# A nanobody against an Lrp/AsnC family transcriptional regulator

The target, an Lrp/AsnC family regulator from Sphingomonadales: MDRIDEAILKHLSINARAPVNQIAGEVGLSPSACTRRIQALEASGHIQGYSARLGLRRLGYSVTAMVDITLGTEVDEDLARFEAAVGQIDGIVECALVSGGYDYRLKVLCRDLDDYERLHREAMGRLPGVVKISSSFVLRSVPTRSEADALFGGAR

The starting nanobody: QVQLVESGGGLVQAGGSLRLSCAVSGRISESSLMGWFRQAPGKEREFVATIIWGGDSTLYADSVKGRFTISRDTAKNMVFLQMNSLKIEDTALYYCAVVSFSAISGGPSESPDDYWGQGTQVTVSS

Predicted starting complex, target first:
């Protein structure tokens, strides 16, 4: 991973649809060399994929909940069972095992609070091993620096 | 500490309207669920309506949808319940509360941080 690879990652993190010719010109490579570097970054796992940023409210999703889950057990088999069950619930879009006062943090997307009530009652309340569910609702998203700015920030 | 004081209850004829108020003392997080619950004699306390304190999202029990409206005034630290088209079945002691979502949905929960008012009586006569 060299400085040219970092520059490529930064350009793609801002606009993944930028033409390879444009990226190549900006980082000082031929288009074919830039393509080979991008393919190598994909093969190595430095690029794990591409996706669109979705306008959730415009798509009818007005509720985002951050949910803290506490389990009653600490053994790996119980964690695996919980994680498998989470994977079957469409409204849960992030799930992280965390350190601290609770075990998992979920991010949940719903159309409205009625939708969240159903998911909470019918799905999350039935997750194996759960002894506490704490819901916090996102009121607004605050703009932050990109991942590339944090990882590769500053002039190079 | 949070304290909640309800007012505006009373006697009203069926089809009438009442507006309940809840004065909140203490600091409430913007993400808190403020709401109204009610308890009729001999029945368990039931959810009526909730609003996210810092936002516009609301949820209503099916039995009151279209008739009741929850609102709040963050500058005055107040929550309101406008009750229209009242029915005899709406007779109950009405509580203002700050609760976890599990108090609404009935899922696994517990919270020593739930706060309840003393209640205000609403009586609907024929």
């Amino acid at each position: 991973m060299d400085r040219i690879d970092e520059a490529i990652l930064k350009h793609l993190s801002i606009n993944a649809r930028a033409p390879v010719n444009q990226i190549a010109g900006e980082v000082g490579l031929s288009p074919s060399a830039c393509t080979r570097r991008i393919q190598a970054l994909e093969a190595s796992g430095h690029i794990q994929g591409y996706s669109a940023r979705l306008g959730l409210r415009r798509l009818g999703y007005s509720v985002t909940a951050m949910v803290d889950i506490t389990l009653g057990t600490e053994v790996d088999e119980d964690l695996a069972r919980f994680e498998a069950a989470v994977g079957q619930i469409d409204g849960i879009v992030e799930c992280a095992l965390v350190s601290g006062g609770y075990d998992y943090r979920l991010k949940v997307l719903c159309r409205d609070l009625d939708d969240y009530e159903r998911l909470h009652r019918e799905a999350m309340g039935r997750l194996p091993g759960v002894v506490k569910i704490s819901s916090s609702f996102v009121l607004r998203s605050v703009p932050t620096r990109s991942e590339a700015d944090a990882l590769f920030g500053g002039a190079r | 500490q949070v304290q909640l004081v309800e007012s505006g209850g009373g006697l009203v004829q069926a089809g009438g309207s009442l507006r309940l108020s809840c004065a909140v003392s203490g600091r409430i997080s913007e993400s808190s669920l403020m709401g109204w619950f009610r308890q009729a004699p001999g029945k368990e306390r039931e959810f009526v309506a909730t609003i996210i304190w810092g936002g516009d999202s609301t949820l209503y029990a099916d039995s009151v949808k279209g008739r009741f409206t929850i609102s709040r005034d963050t500058a005055k630290n107040m929550v309101f319940l406008q009750m229209n088209s009242l029915k005899i079945e709406d007779t109950a002691l009405y509580y203002c509360a700050v609760v976890s979502f599990s108090a609404i949905s009935g899922g696994p929960s517990e919270s020593p941080d739930d706060y309840w008012g003393q209640g205000t009586q609403v009586t609907v006569s024929s």

The site combines a helical face of the target, running from L113 to G125, with a neighbouring strand and its flanking loops, from V130 to L139. At the start, the nanobody's CDR1 lies by target F137 and L139, CDR2 covers L113, and CDR3 reaches across H120 toward I133. Binder K65, in the framework, forms a salt bridge with target D114.

All structures and effects on binding here are computed, and none has been measured. Numbering is sequential along each chain and follows no antibody scheme. Each step edits the best nanobody so far, called the reference.

## The starting contacts on helix and strand

The first step, S31R/L59V/F101H/S102N, is predicted to diminish binding sharply. The variant cannot be placed reliably, so only the old contacts guide us. Binder F101 sits against target Y116, E117, H120 and F137, and binder L59 against L113, D114 and E117, while both serines are peripheral. A more polar ring and a shorter aliphatic side chain may weaken that packing, though no single edit can be blamed.

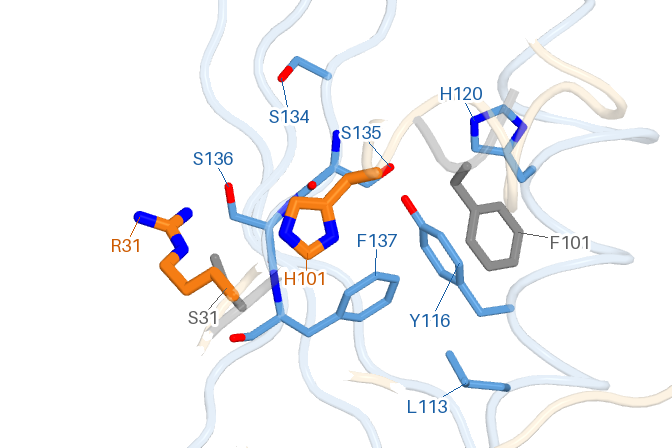
F101H and S31R laid onto the reference pose, with old side chains gray, new ones orange, and target residues, including Y116, H120 and F137, blue. Only one of the repeated predictions is pictured each time, with dashes for its possible hydrogen bonds; the text counts only contacts that most of the models share.

S31W/S105L also gives a much poorer predicted binder with no dependable placement. Binder S31 only grazes target F137 and L139, but binder S105 hydrogen-bonds to target H120. Leucine has no hydroxyl to keep that bond, and tryptophan may be too bulky for the edge of the site.

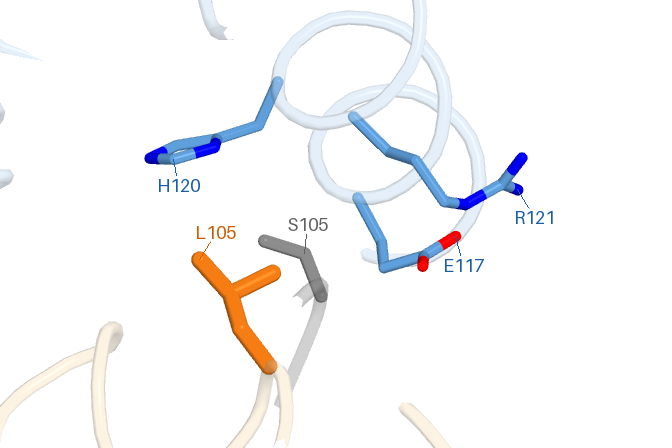
S105L beside target E117, H120 and R121.

With I52N/L59F/P108L, predicted binding is again greatly diminished, and no clear binding mode emerges. In the reference, binder I52 spans target L113 and F137, binder L59 also covers L113, and binder P108 rests on target G125 and I133. Putting an amide on a hydrophobic patch while reshaping the other contacts plausibly disturbs too much at once.

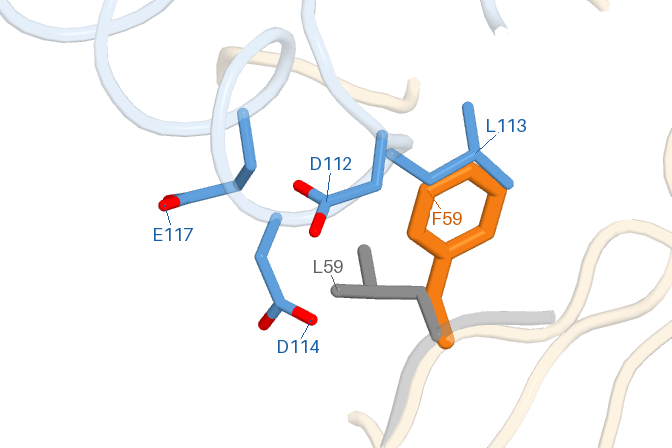
L59F laid onto the reference pose, near target L113, D114 and E117.

## CDR3 between H120 and the strand

F101M/S105T/G107Y is predicted to boost binding, and becomes the reference. The flexible methionine keeps the phenylalanine's contacts with target Y116, E117 and H120, trading F137 for L113. Threonine retains the hydrogen bond to H120, adds packing against target E117 and R121, and makes a backbone hydrogen bond with R121. Where glycine offered almost nothing, tyrosine lies against target G125, V130 and I133 and bonds to the V130 backbone. This fuller coverage seems to outweigh the losses, which include the salt bridge from binder E30 to target R140.

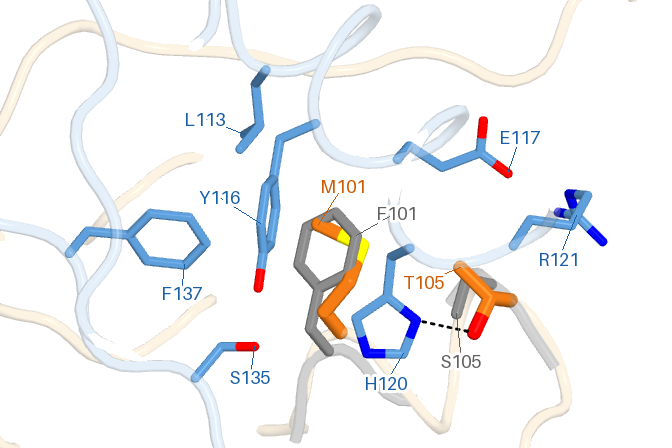
F101M and S105T among target L113, Y116, E117, H120, R121 and F137.

Adding S100D/E110R makes a better predicted binder, and both edits carry forward. Binder S100 had no stable partner, whereas the aspartate meets target S134 and hydrogen-bonds to the backbone of S135. Binder S102 gains a bond to the target's I133 backbone, although binder Y107 loses its bond to V130. Position 110 goes from brushing target K132 to no lasting contact, so polar anchoring along the strand is the likelier explanation.

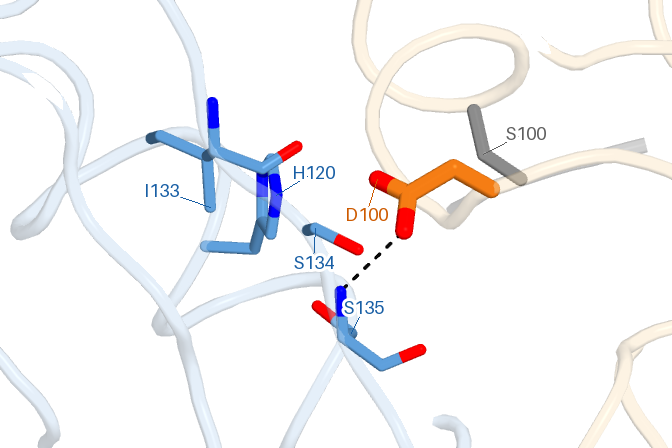
S100D with target H120, I133, S134 and S135.

S102P/Y107T leaves predicted binding essentially unchanged, and the reference stays. Proline gives up the serine's bond to target I133 and leans on H120, while threonine keeps only G125 among the tyrosine's target partners. New contacts may compensate, including a hydrogen bond from binder D100 to target S134.

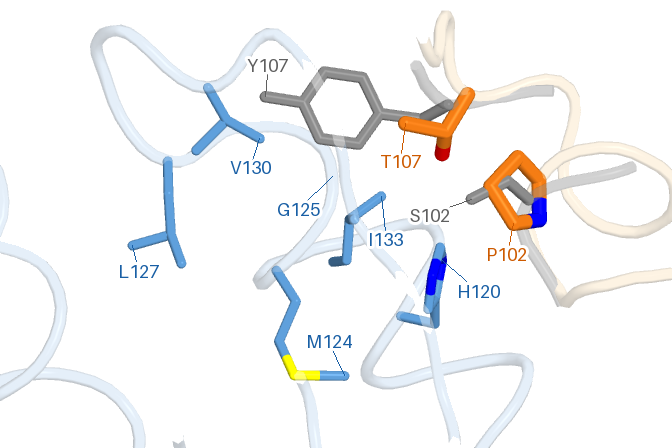
Y107T and S102P with target H120, M124, G125, V130 and I133.

## The strand and its flanking loops

L33D/S102N is predicted to diminish binding severely, leaving no trustworthy model of the complex. Binder L33 lies against target F137, and a carboxylate there would probably pay heavily for shedding water beside an aromatic ring. Asparagine may also fail to reproduce binder S102's bond to the target's I133 backbone.

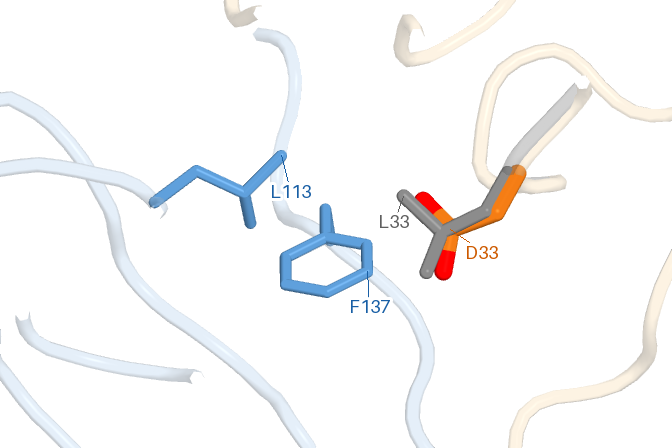
L33D laid onto the reference pose, beside target L113 and F137.

The next step, E30L/M34I/A103G/P108K, yields a better predicted binder and a new reference. Leucine settles against target L139, a hydrophobic partner that the glutamate only skimmed. Lysine exchanges the proline's packing along target V131 to I133 for a hydrogen bond to the V130 backbone. Binder Y107 recovers its own bond to that backbone, and binder S102 gains one to target H120. Binder positions 34 and 103 make no sustained contact before or after, so any contribution from them is presumably through loop shape.

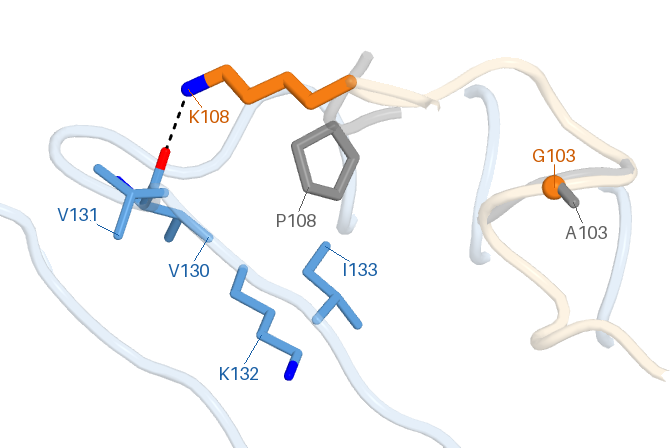
P108K and A103G with target V130, V131, K132 and I133.

S31T/G54D/K108I diminishes predicted binding. Threonine keeps the serine's contact with target S136 but loses F137, and aspartate brings a charge against target L139, which glycine scarcely reached. Isoleucine loses the lysine's bond to target V130 and only brushes V131. Any of these could account for the decline.

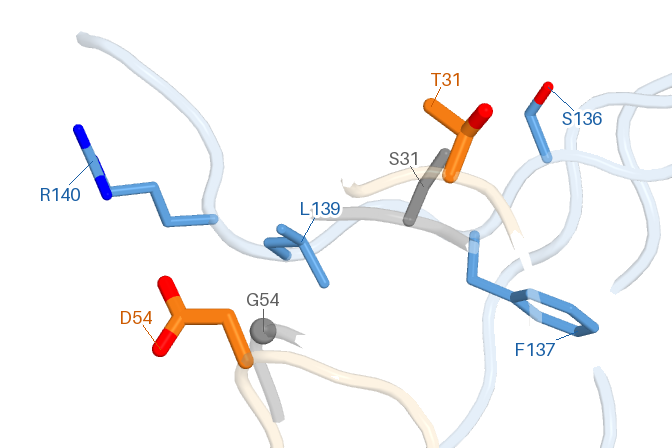
S31T and G54D near target S136, F137, L139 and R140.

## The helix face and neighbouring F137

I52M/I104N is a far poorer predicted binder, with no reliable position on the target. Binder I52 rests against target F137, whereas binder I104 hardly reaches target E117. Methionine may fit the ring less well than branched isoleucine, or asparagine may unsettle CDR3; the contacts alone do not explain so large a drop.

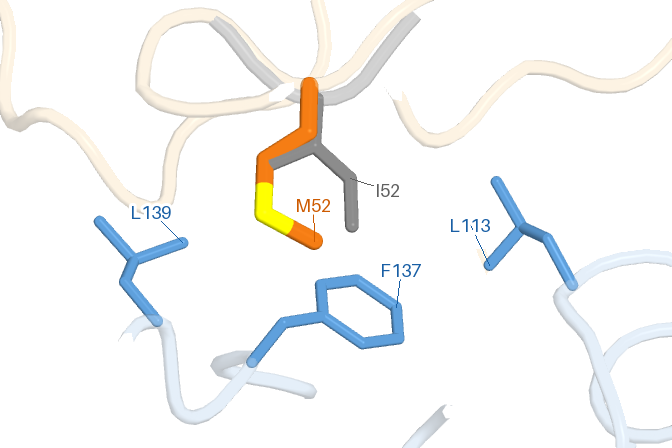
I52M laid onto the reference pose, with target L113, F137 and L139.

M101F/T105S restores two starting residues and is predicted to diminish binding greatly. Phenylalanine swaps target L113 back for F137. Serine still bonds to target H120 but gives up the packing against E117 and R121. Farther away, binder D100 loses its packing with target S134, and binder K108 its bond to target V130. The methionine and threonine pair thus appears to help seat the whole loop, though this step cannot divide the credit between them.

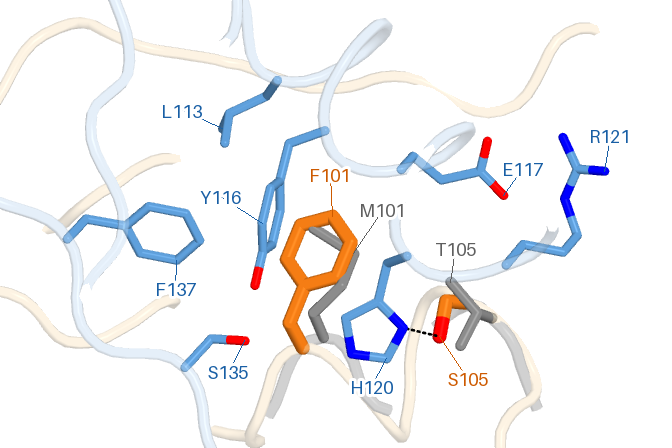
M101F and T105S among target L113, E117, H120, R121 and F137.

In CDR2, G54Y/S57N/L59N produces a poorer predicted binder. Tyrosine reaches target L139, and binder N57 touches target L113 as the serine did. Binder N59 stays against target L113 and E117 and adds hydrogen bonds to D114 and E117. The contacts look richer and offer no obvious reason for the result, but exposed hydrogen bonds compete with water and may not repay the loss of leucine's nonpolar surface.

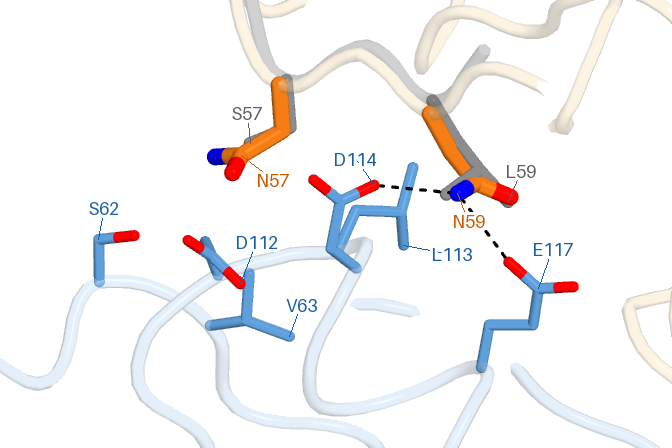
L59N and S57N beside target L113, D114 and E117.

Predicted binding diminishes steeply with D100N/M101F/T105R/Y107R. On the target helix, phenylalanine keeps the methionine's partners while also reaching F137, and binder R105 forms a salt bridge with E117 but leaves H120 and R121. Binder N100 and R107 have no persistent contacts, so their predecessors' bonds to the target's S135 and V130 backbones disappear. A new ion pair apparently cannot make up for releasing so much of CDR3.

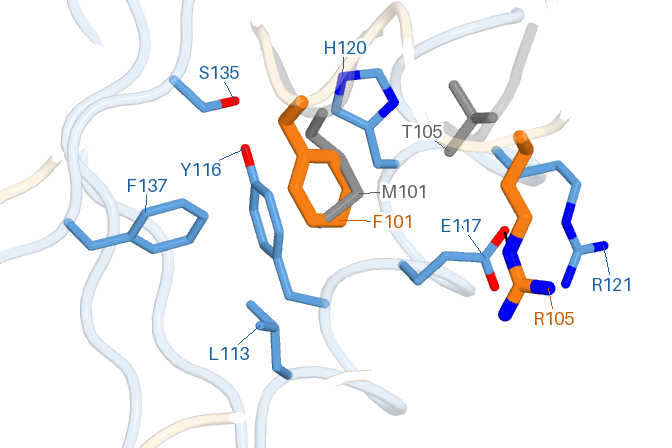
M101F and T105R with target Y116, E117, H120, R121 and F137.

L33F/S102G is a much poorer predicted binder. Phenylalanine keeps the leucine's contact with target F137 and adds L113, but glycine loses the serine's hydrogen bonds to target H120 and I133. Binder D100 also lets go of target S134 and S135. Since proline was tolerated at 102 in an earlier background, glycine's flexibility may matter as much as the missing hydroxyl, or the larger ring at 33 may shift the fit.

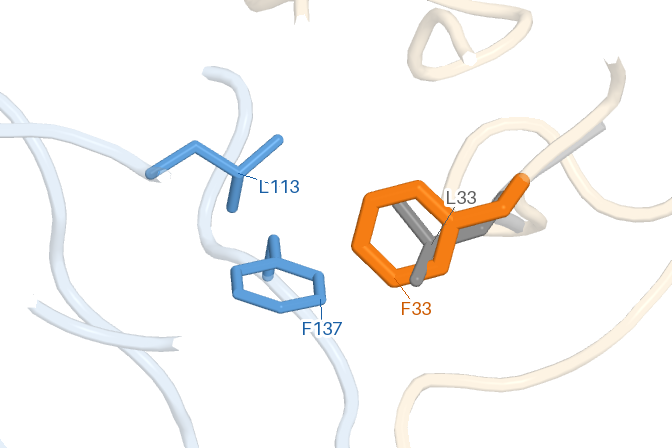
L33F beside target L113 and F137.

G54E/T105L is predicted to diminish binding by a wide margin. Glutamate, like aspartate earlier, puts a charge against target L139. Leucine touches the same target residues as threonine, E117, H120 and R121, but loses the hydrogen bond to H120. The bonds from binder S102 to target H120 and from binder Y107 to target V130 go too. This suggests that packing alone is insufficient at 105, although the glutamate may share the blame.

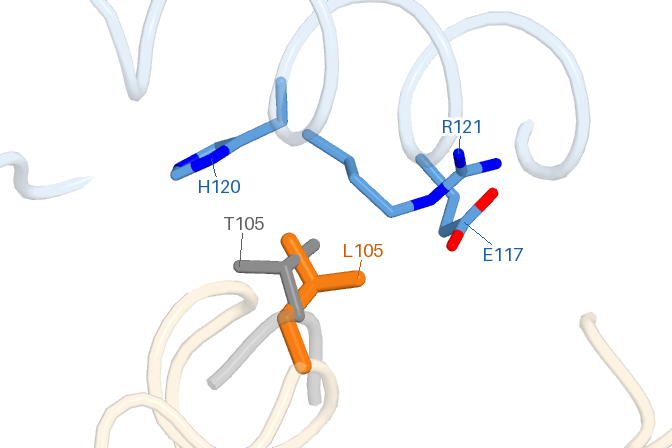
T105L beside target E117, H120 and R121.

## What the site asks of a binder

The best design combines F101M/S105T/G107Y, S100D/E110R and E30L/M34I/A103G/P108K. It is a far better predicted binder than the start, with moderate confidence in its modelled interface.

Its sequence: QVQLVESGGGLVQAGGSLRLSCAVSGRISLSSLIGWFRQAPGKEREFVATIIWGGDSTLYADSVKGRFTISRDTAKNMVFLQMNSLKIEDTALYYCAVVDMSGITGYKSRSPDDYWGQGTQVTVSS

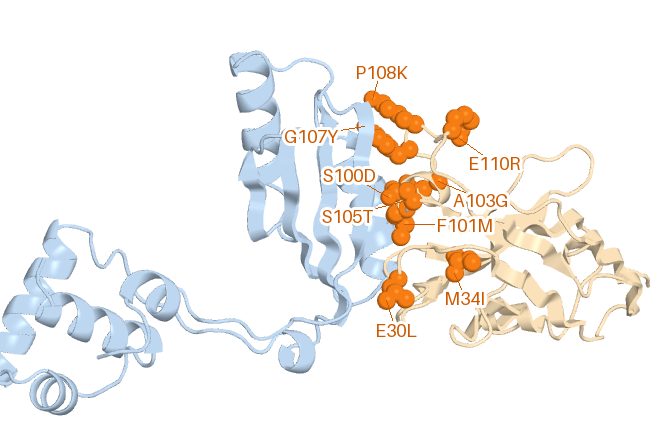
The whole final complex, with the target pale blue, the binder pale orange, and side chains that differ from the start as orange spheres.

The predictions favor a CDR3 that holds helix and strand together. Around target H120, they prefer flexible, nonpolar M101 paired with T105, which offers both a hydroxyl and a methyl group. Along the target's exposed backbone they favor hydrogen-bonding partners: binder D100 for S135, S102 for I133, and Y107 and K108 for V130. There is some latitude here, since proline at 102 with threonine at 107 is about neutral.

Beside that loop, the favored surface is aliphatic, with binder L30 on target L139, binder L33 and I52 on target F137, and binder L59 on target L113, next to the salt bridge from binder K65 to target D114.

Because every step combines edits, the cautions are inferences. The predictions argue against polar replacements at binder 33, 52 and 59, larger side chains at 31 and 54, glycine or asparagine at 102, and loss of the hydroxyl at 105. Above all, they disfavor gaining a local contact at the expense of CDR3's hold on the target's H120 and strand backbone.